Interviewer: What is the target?

Designer: Prostate and testis expressed 1, from bats (Chiroptera). The sequence may represent just one domain.

Interviewer: And the site?

Designer: A face made mostly of strands, with aromatic and aliphatic side chains alongside a few polar ones.

Interviewer: The binder is a nanobody, and both chains are numbered sequentially, without an antibody numbering scheme.

Target sequence: MDRSLLRGLPVLFCCFRVLSGSFLDREYADSVQCTMCHIKFPGQKCTKGRGICFATTEEACTVGTIVKSDGTPWLTFMGCLKNCANVNNIKWSIYFVNFQCCRSHHFCNEQI

Starting nanobody: EVQLVESGGGLVQAGGSLRLSCVASGITVEESFLAWYRQPPGNERDWVATIIRRYLFYADSVKGRFTVSRDNAKNTLYLQMNSLEPEDTATYYCWDTFNDIWGQGTLVTVSS

Predicted starting complex, target first:
């Protein structure tokens, strides 16, 4: 929602530090930390571009997987993506790309 | 043979703008996994931005200031850099992830 969550709110009523996640809109922080990896091969650690990105309110943590035409996984990338949506089988040249998105907690994309 | 040629670098005062180009041959930018990296003097190459199909990813340090785009008719990837800061001083590279090919780079110097 467009209203910013007030810092230092009374604990009782205006969704205060402890309770600010009680409503569905407050389950998502203004900024969620996401695992960033530009290139990760199957079964390997992040090869290039390892780090953290901060997803804005319009972004989510993502995992993108590029799959070869024969179904073999080729590489994975992770980061912060604006208007992220779960989508499968996006055709891209001789490859397919899948995206998975989350905002539920910091680093939620780490284990997808 | 895949080749990437960057251009558009130069000297600019802080707060200014530059547009970098990466002209590709041997691949089509529309169907490629391309990224911008930069190497500040005496430092490692840092990721700047990536384009996958229509999906755009940016490092936190450039988000809101830099924009990636492409012109498929010219087979060219662009990096529009606005609100430049001295910390943006670097040699900027275009990288083709699938072929592991880098361009020669173009130097951007931002003076205070």
């Amino acid at each position: 929602m467009d209203r910013s969550l007030l810092r230092g709110l009374p604990v009782l009523f205006c969704c205060f530090r402890v309770l600010s996640g009680s409503f569905l809109d407050r389950e998502y922080a203004d900024s969620v930390q996401c695992t960033m990896c530009h290139i990760k091969f199957p079964g390997q650690k992040c090869t290039k571009g390892r780090g953290i990105c901060f997803a804005t309110t319009e972004e989510a943590c993502t995992v993108g997987t590029i799959v070869k035409s024969d179904g073999t996984p080729w590489l994975t990338f992770m980061g912060c993506l604006k208007n992220c949506a779960n989508v499968n089988n996006i055709k891209w040249s001789i490859y397919f790309v899948n995206f998975q998105c989350c905002r539920s907690h910091h680093f939620c994309n780490e284990q997808i | 043979e895949v080749q990437l040629v960057e251009s558009g670098g130069g000297l600019v005062q802080a707060g200014g703008s530059l547009r970098l180009s990466c002209v590709a041959s041997g691949i089509t930018v529309e169907e490629s996994f391309l990224a911008w990296y930069r190497q500040p003097p005496g430092n490692e190459r840092d990721w700047v931005a990536t384009i996958i199909r229509r999906y755009l990813f940016y490092a936190d340090s450039v988000k809101g200031r830099f924009t990636v785009s492409r012109d498929n008719a010219k087979n060219t990837l662009y990096l529009q850099m606005n609100s430049l800061e001295p910390e943006d001083t670097a040699t900027y590279y275009c990288w083709d992830t699938f072929n592991d090919i880098w361009g020669q780079g173009t130097l951007v110097t931002v003076s205070s």

What is the evidence?

Designer: Every structure and every effect on binding here is computed, not measured in an experiment. Each variant is built from and compared with the incumbent, the leading design at that point.

Interviewer: Take the binder's Ile52 to Arg, in CDR2.

Designer: Ile52 rests against the target's Phe77 and Trp92. The mutation is predicted to impair binding, and the variant cannot be placed reliably. A long, charged side chain probably suits that aromatic surface poorly.

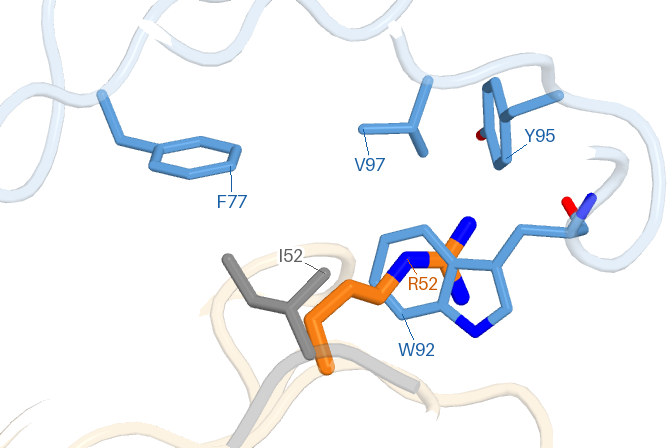
Ile52 to Arg, overlaid on the incumbent's pose near Phe77 and Trp92, with the old side chain gray, the new one orange and target residues blue. Dashes in these pictures mark polar contacts in a single prediction; the description keeps to bonds found in a majority of the models.

Interviewer: What about Leu56 to Val, also in CDR2?

Designer: Leu56 only grazes the target's Leu81. Predicted affinity is essentially unchanged. Valine grazes the same residue, so little seems to be at stake, and leucine stays.

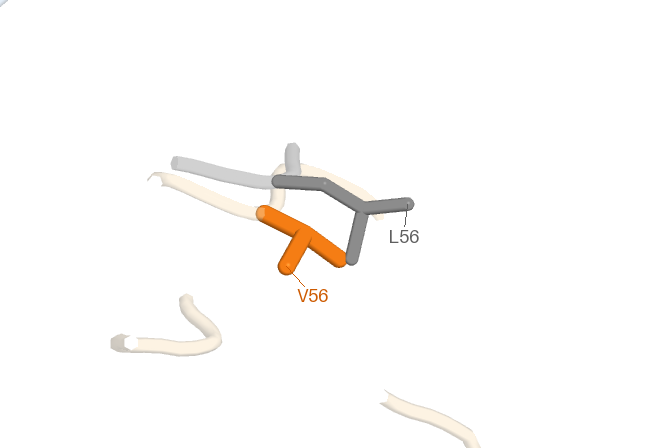
Leu56 to Val, with no target residue near enough to draw.

Interviewer: And Phe33 to Tyr, in CDR1?

Designer: Phe33 sits among the target's His38, Ile66, Leu75 and Trp92. The predicted effect is negative, with no dependable pose. The added hydroxyl may be hard to accommodate in such largely nonpolar surroundings.

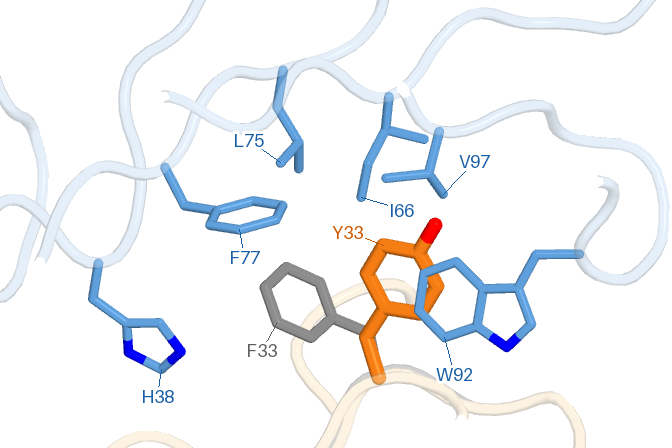
Phe33 to Tyr, overlaid on the incumbent's pose near His38, Ile66, Leu75 and Trp92.

Interviewer: How does Glu30 to Val fare, in the same loop?

Designer: Glu30 just brushes the target's Trp92. Predicted binding holds steady. Valine's contact is equally faint, which suggests the charge matters little here. Glutamate is kept.

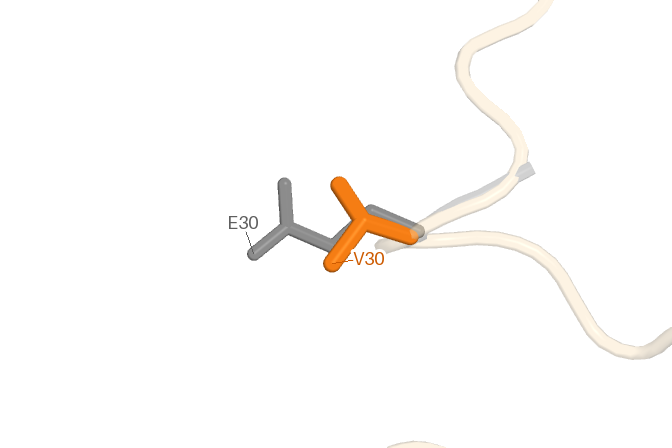
Glu30 to Val, with no target residue close enough to show.

Interviewer: What happens with Phe33 to Arg?

Designer: This replaces the ring lying against the target's His38, Ile66, Leu75 and Trp92. Predicted affinity falls, and the binding geometry is uncertain. Burying a charge among those residues is likely to be costly.

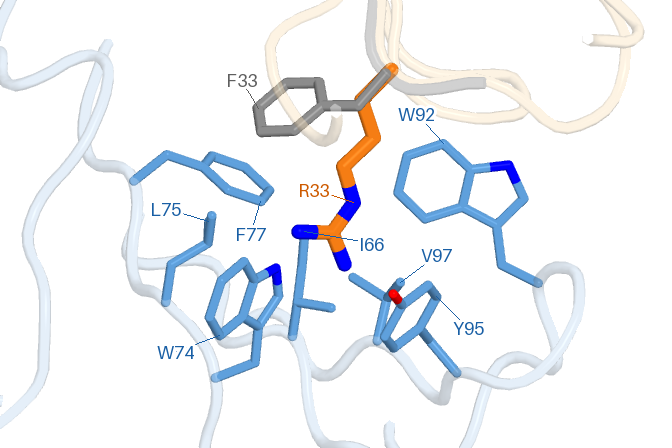
Phe33 to Arg, overlaid on the incumbent's pose near Ile66, Leu75, Phe77 and Trp92.

Interviewer: And Leu56 to Ile?

Designer: The leucine has only its glancing contact with the target's Leu81. This mutation is predicted to impair binding, and no trustworthy pose emerges. The contacts don't explain it, particularly since valine, which branches in the same place, is tolerated.

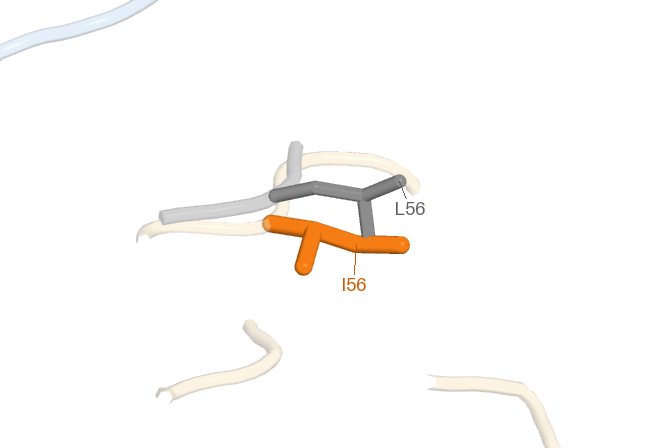
Leu56 to Ile, with no target residue within drawing range.

Interviewer: What does its neighbor do, with Phe57 to Arg?

Designer: Phe57 covers the target's Thr62, Phe77 and Leu81. The predicted effect is negative, and the variant's placement is doubtful. Arginine is presumably a poor substitute for a broad hydrophobic ring on that patch.

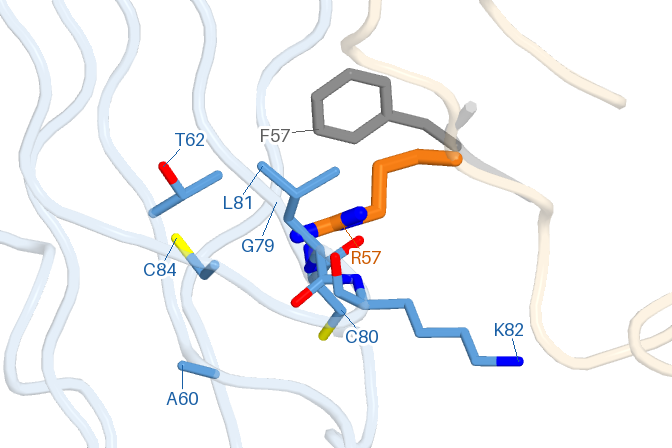
Phe57 to Arg, overlaid on the incumbent's pose near Thr62, Cys80 and Leu81.

Interviewer: Consider Tyr55 to Leu, still in CDR2.

Designer: Tyr55 nestles against the target's Leu81, Ile90 and Phe99. With leucine, predicted affinity falls and the pose is unreliable. Hydrophobicity alone may not be enough here, since leucine lacks the ring's reach and flat face.

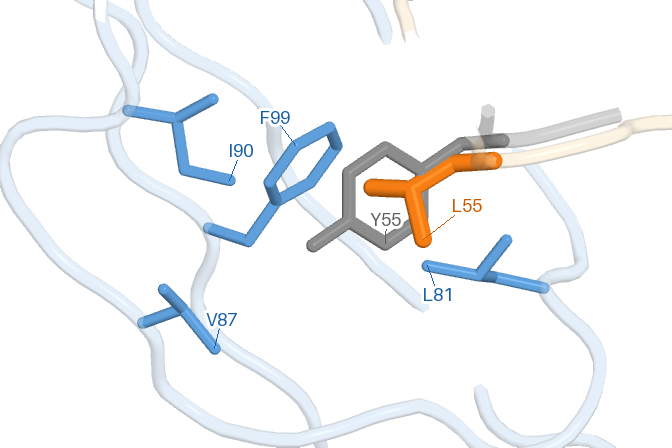
Tyr55 to Leu, beside the target's Leu81, Ile90 and Phe99.

Interviewer: In CDR3, what about Phe98 to Tyr?

Designer: Phe98 is surrounded by the target's Ile66, Trp74, Trp92 and Tyr95. The tyrosine is predicted to impair binding, and the complex is not modelled with confidence. Its hydroxyl may crowd this aromatic cluster or go without a hydrogen-bond partner.

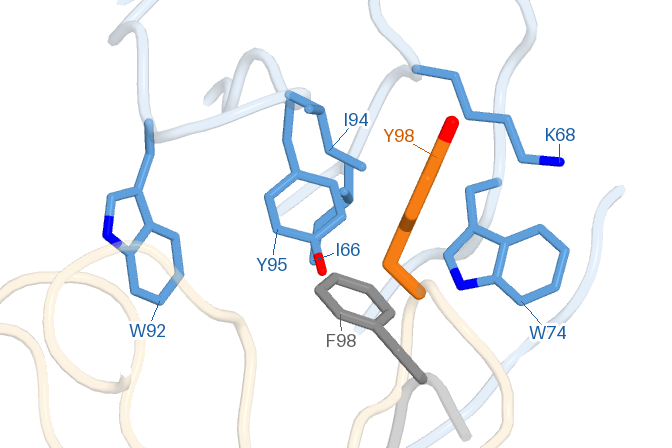
Phe98 to Tyr, among the target's Ile66, Trp74, Trp92 and Tyr95.

Interviewer: And Leu56 to Tyr?

Designer: Again the starting point is a light touch on the target's Leu81. The predicted effect is neutral. Tyrosine skims the target's Cys80 and Leu81, apparently too lightly to matter, so leucine remains.

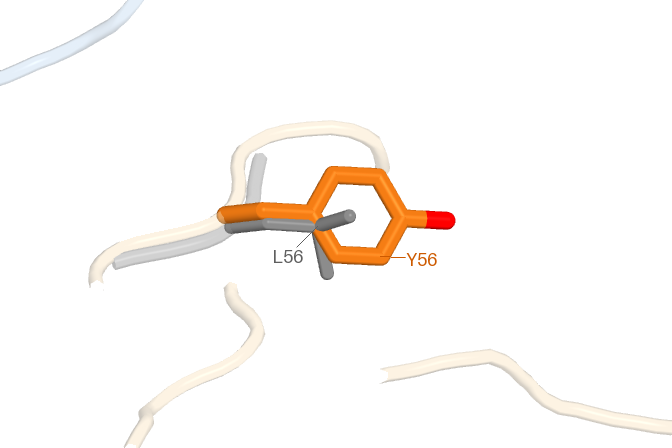
Leu56 to Tyr, with no target residue close enough to appear.

Interviewer: How about Phe33 to Glu?

Designer: That removes the ring from the target's His38, Ile66, Leu75 and Trp92. Predicted affinity falls, without a credible pose. Charge of either sign seems unwelcome in this spot. The starting design is still the incumbent.

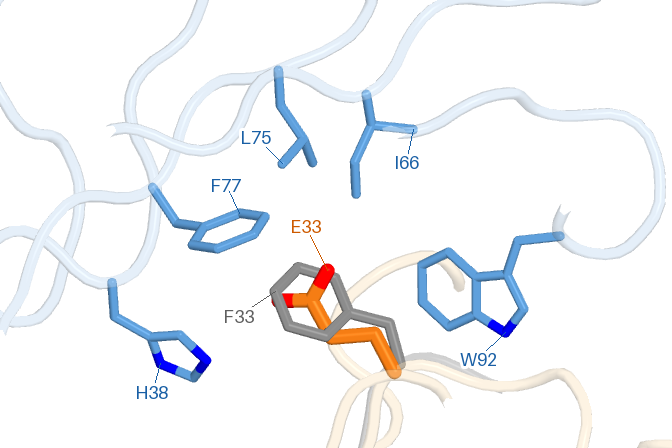
Phe33 to Glu, overlaid on the incumbent's pose near His38, Ile66, Leu75 and Trp92.

Interviewer: What about the binder's Trp95 to Phe, in CDR3?

Designer: Trp95 lies against the target's His38, Ile39 and Lys48. The mutation is predicted to improve binding greatly, and this variant becomes the incumbent. Phenylalanine keeps the same partners. The target's His38 now hydrogen-bonds to the binder's Thr97 instead of its Thr50, and the binder's Phe33 reaches the target's Phe77. The smaller ring may let the surfaces settle together more closely.

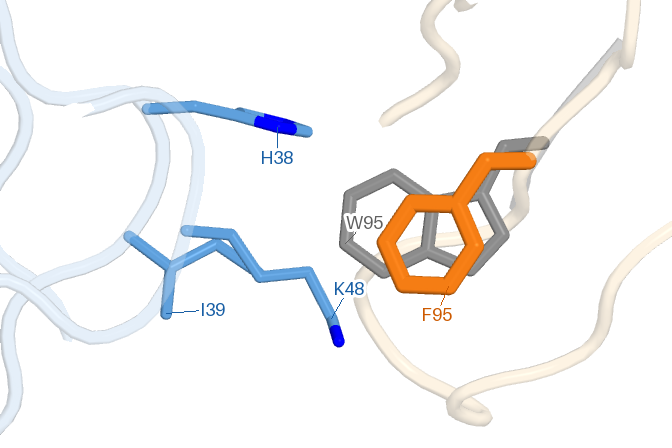
Trp95 to Phe, beside the target's His38, Ile39 and Lys48.

Interviewer: And Ala35 to Ile, in CDR1?

Designer: Ala35 makes marginal contact with the target's His38. Predicted affinity falls sharply, so alanine stays. Isoleucine finds no stable partner on the target, and the binder's Phe33, Tyr37 and Phe95 all lose their packing against His38. A new hydrogen bond from the binder's Lys63 to the target's Phe54 backbone doesn't compensate. The extra bulk probably disrupts the space that holds the histidine.

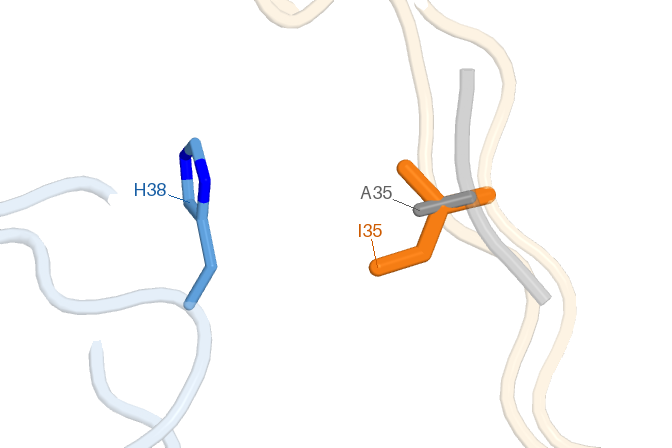
Ala35 to Ile, next to the target's His38.

Interviewer: What comes of Phe33 to Met?

Designer: In this incumbent, Phe33 touches the target's His38, Ile66, Leu75, Phe77 and Trp92. The predicted effect is positive, and the mutation is carried forward. Methionine itself contacts only the target's Leu75 and Phe77. Elsewhere, the binder's Thr50 comes to rest against the target's His38, while the binder's Phe57 loses the target's Cys80. Unlike tyrosine, arginine and glutamate, methionine is nonpolar throughout, and its flexibility may ease the fit. The shorter list of contacts does not itself explain the gain.

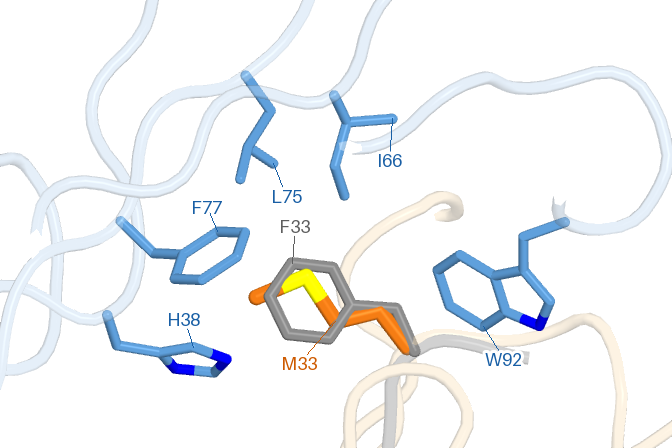
Phe33 to Met, near the target's His38, Ile66, Leu75, Phe77 and Trp92.

Interviewer: And Glu31 to Arg, in the same loop?

Designer: Glu31 leans on the target's Ser93. Predicted affinity hardly moves. Arginine leans on the same serine, so the contact appears indifferent to the sign of the charge. The incumbent keeps glutamate.

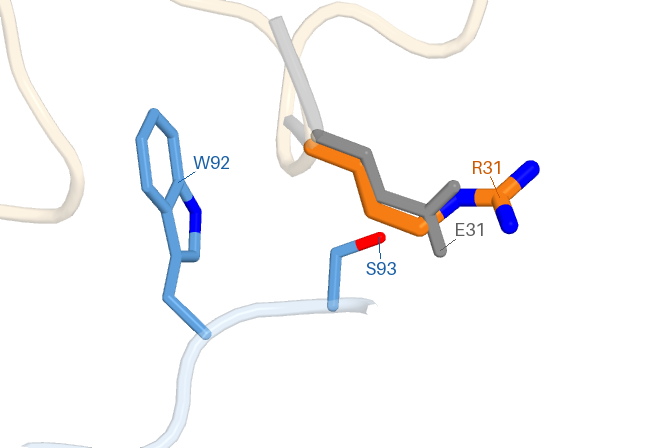
Glu31 to Arg, near the target's Trp92 and Ser93.

Interviewer: In CDR2, what about Arg53 to Met?

Designer: Arg53 runs along the target's Ile90 and Trp92 and hydrogen-bonds to the backbone of its Lys91. Predicted affinity rises, making this the new incumbent. Methionine gives up the hydrogen bond, keeps Ile90 and Trp92, and adds the target's Val97. The binder's Trp47, Ile52 and Phe57 pick up the target's Gly49, Ile66 and Gly79 respectively, though the binder's Tyr55 loses Ile90. Nonpolar packing seems to be worth more here than the charged group and its bond.

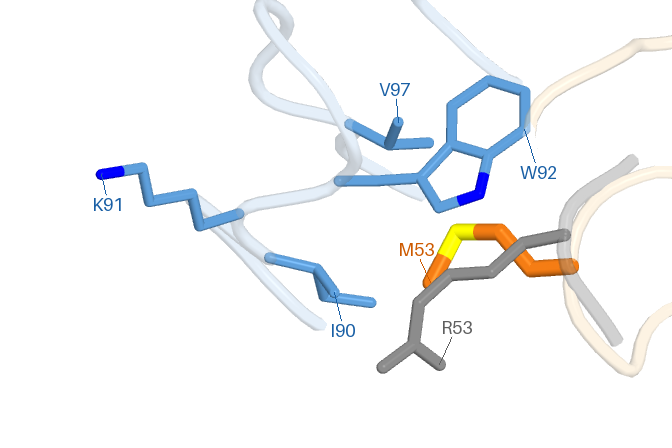
Arg53 to Met, beside the target's Ile90, Lys91, Trp92 and Val97.

Interviewer: And Phe57 to Ala?

Designer: Phe57 now spans the target's Thr62, Phe77, Gly79, Cys80 and Leu81. The predicted effect is strongly negative. Alanine scarcely reaches Cys80 and Leu81. The binder's Phe95 and Thr97 also lose their packing and hydrogen bond, respectively, with the target's His38, and the binder's Trp47 leaves the target's Gly49. The binder's Lys63 does gain a hydrogen bond to the target's Phe54 backbone. Taken with the arginine result, this suggests the ring anchors the wider interface.

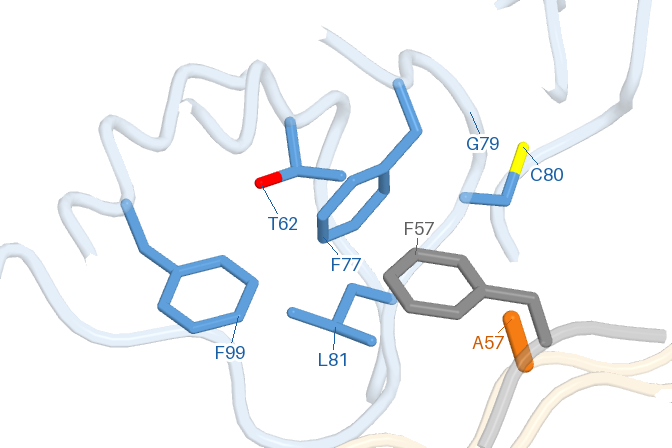
Phe57 to Ala, near the target's Thr62, Phe77, Gly79, Cys80 and Leu81.

Interviewer: Which design comes out ahead overall?

Designer: The one combining Trp95 to Phe, Phe33 to Met and Arg53 to Met. It is predicted to bind far better than the start, with a confidently modelled interface.

Final sequence: EVQLVESGGGLVQAGGSLRLSCVASGITVEESMLAWYRQPPGNERDWVATIIMRYLFYADSVKGRFTVSRDNAKNTLYLQMNSLEPEDTATYYCFDTFNDIWGQGTLVTVSS

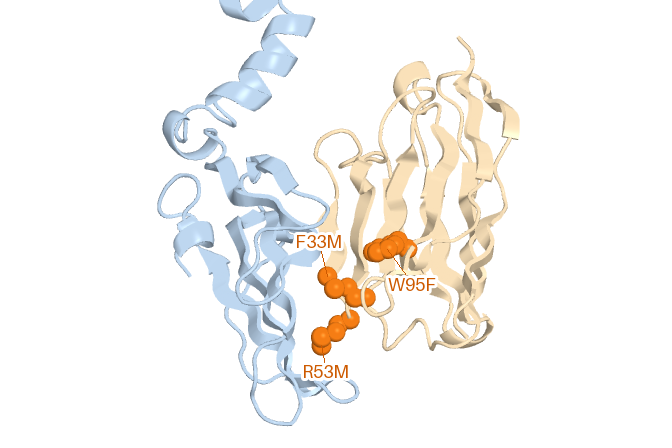
The final complex, with the target pale blue, the binder pale orange and the side chains that differ from the start as orange spheres.

Interviewer: So what does this target want from a binder?

Designer: The predictions favor nonpolar side chains across its hydrophobic face. On the binder, that means phenylalanine at 57 over the target's Phe77 and Leu81, tyrosine at 55 against its Leu81 and Phe99, and phenylalanine at 98 among its Trp74, Trp92 and Tyr95. Isoleucine at 52 and methionines at 33 and 53 fill in around the target's Phe77 and Trp92.

Around the target's His38, they favor a snug fit, with the binder offering phenylalanine rather than tryptophan at 95, a small alanine at 35, and hydrogen bonds from Tyr37 and Thr97. The final model also has salt bridges from the binder's Lys63 and Asp100 to the target's Glu59 and Lys48, though no variant tests them.

On the binder, the predictions argue against charge at 33, 52, 53 and 57, an added hydroxyl at 33 or 98, bulk at 35, and losing the ring at 55 or 57. The mutations tried at 30, 31 and 56 offer no predicted gain, and isoleucine at 56 is best avoided.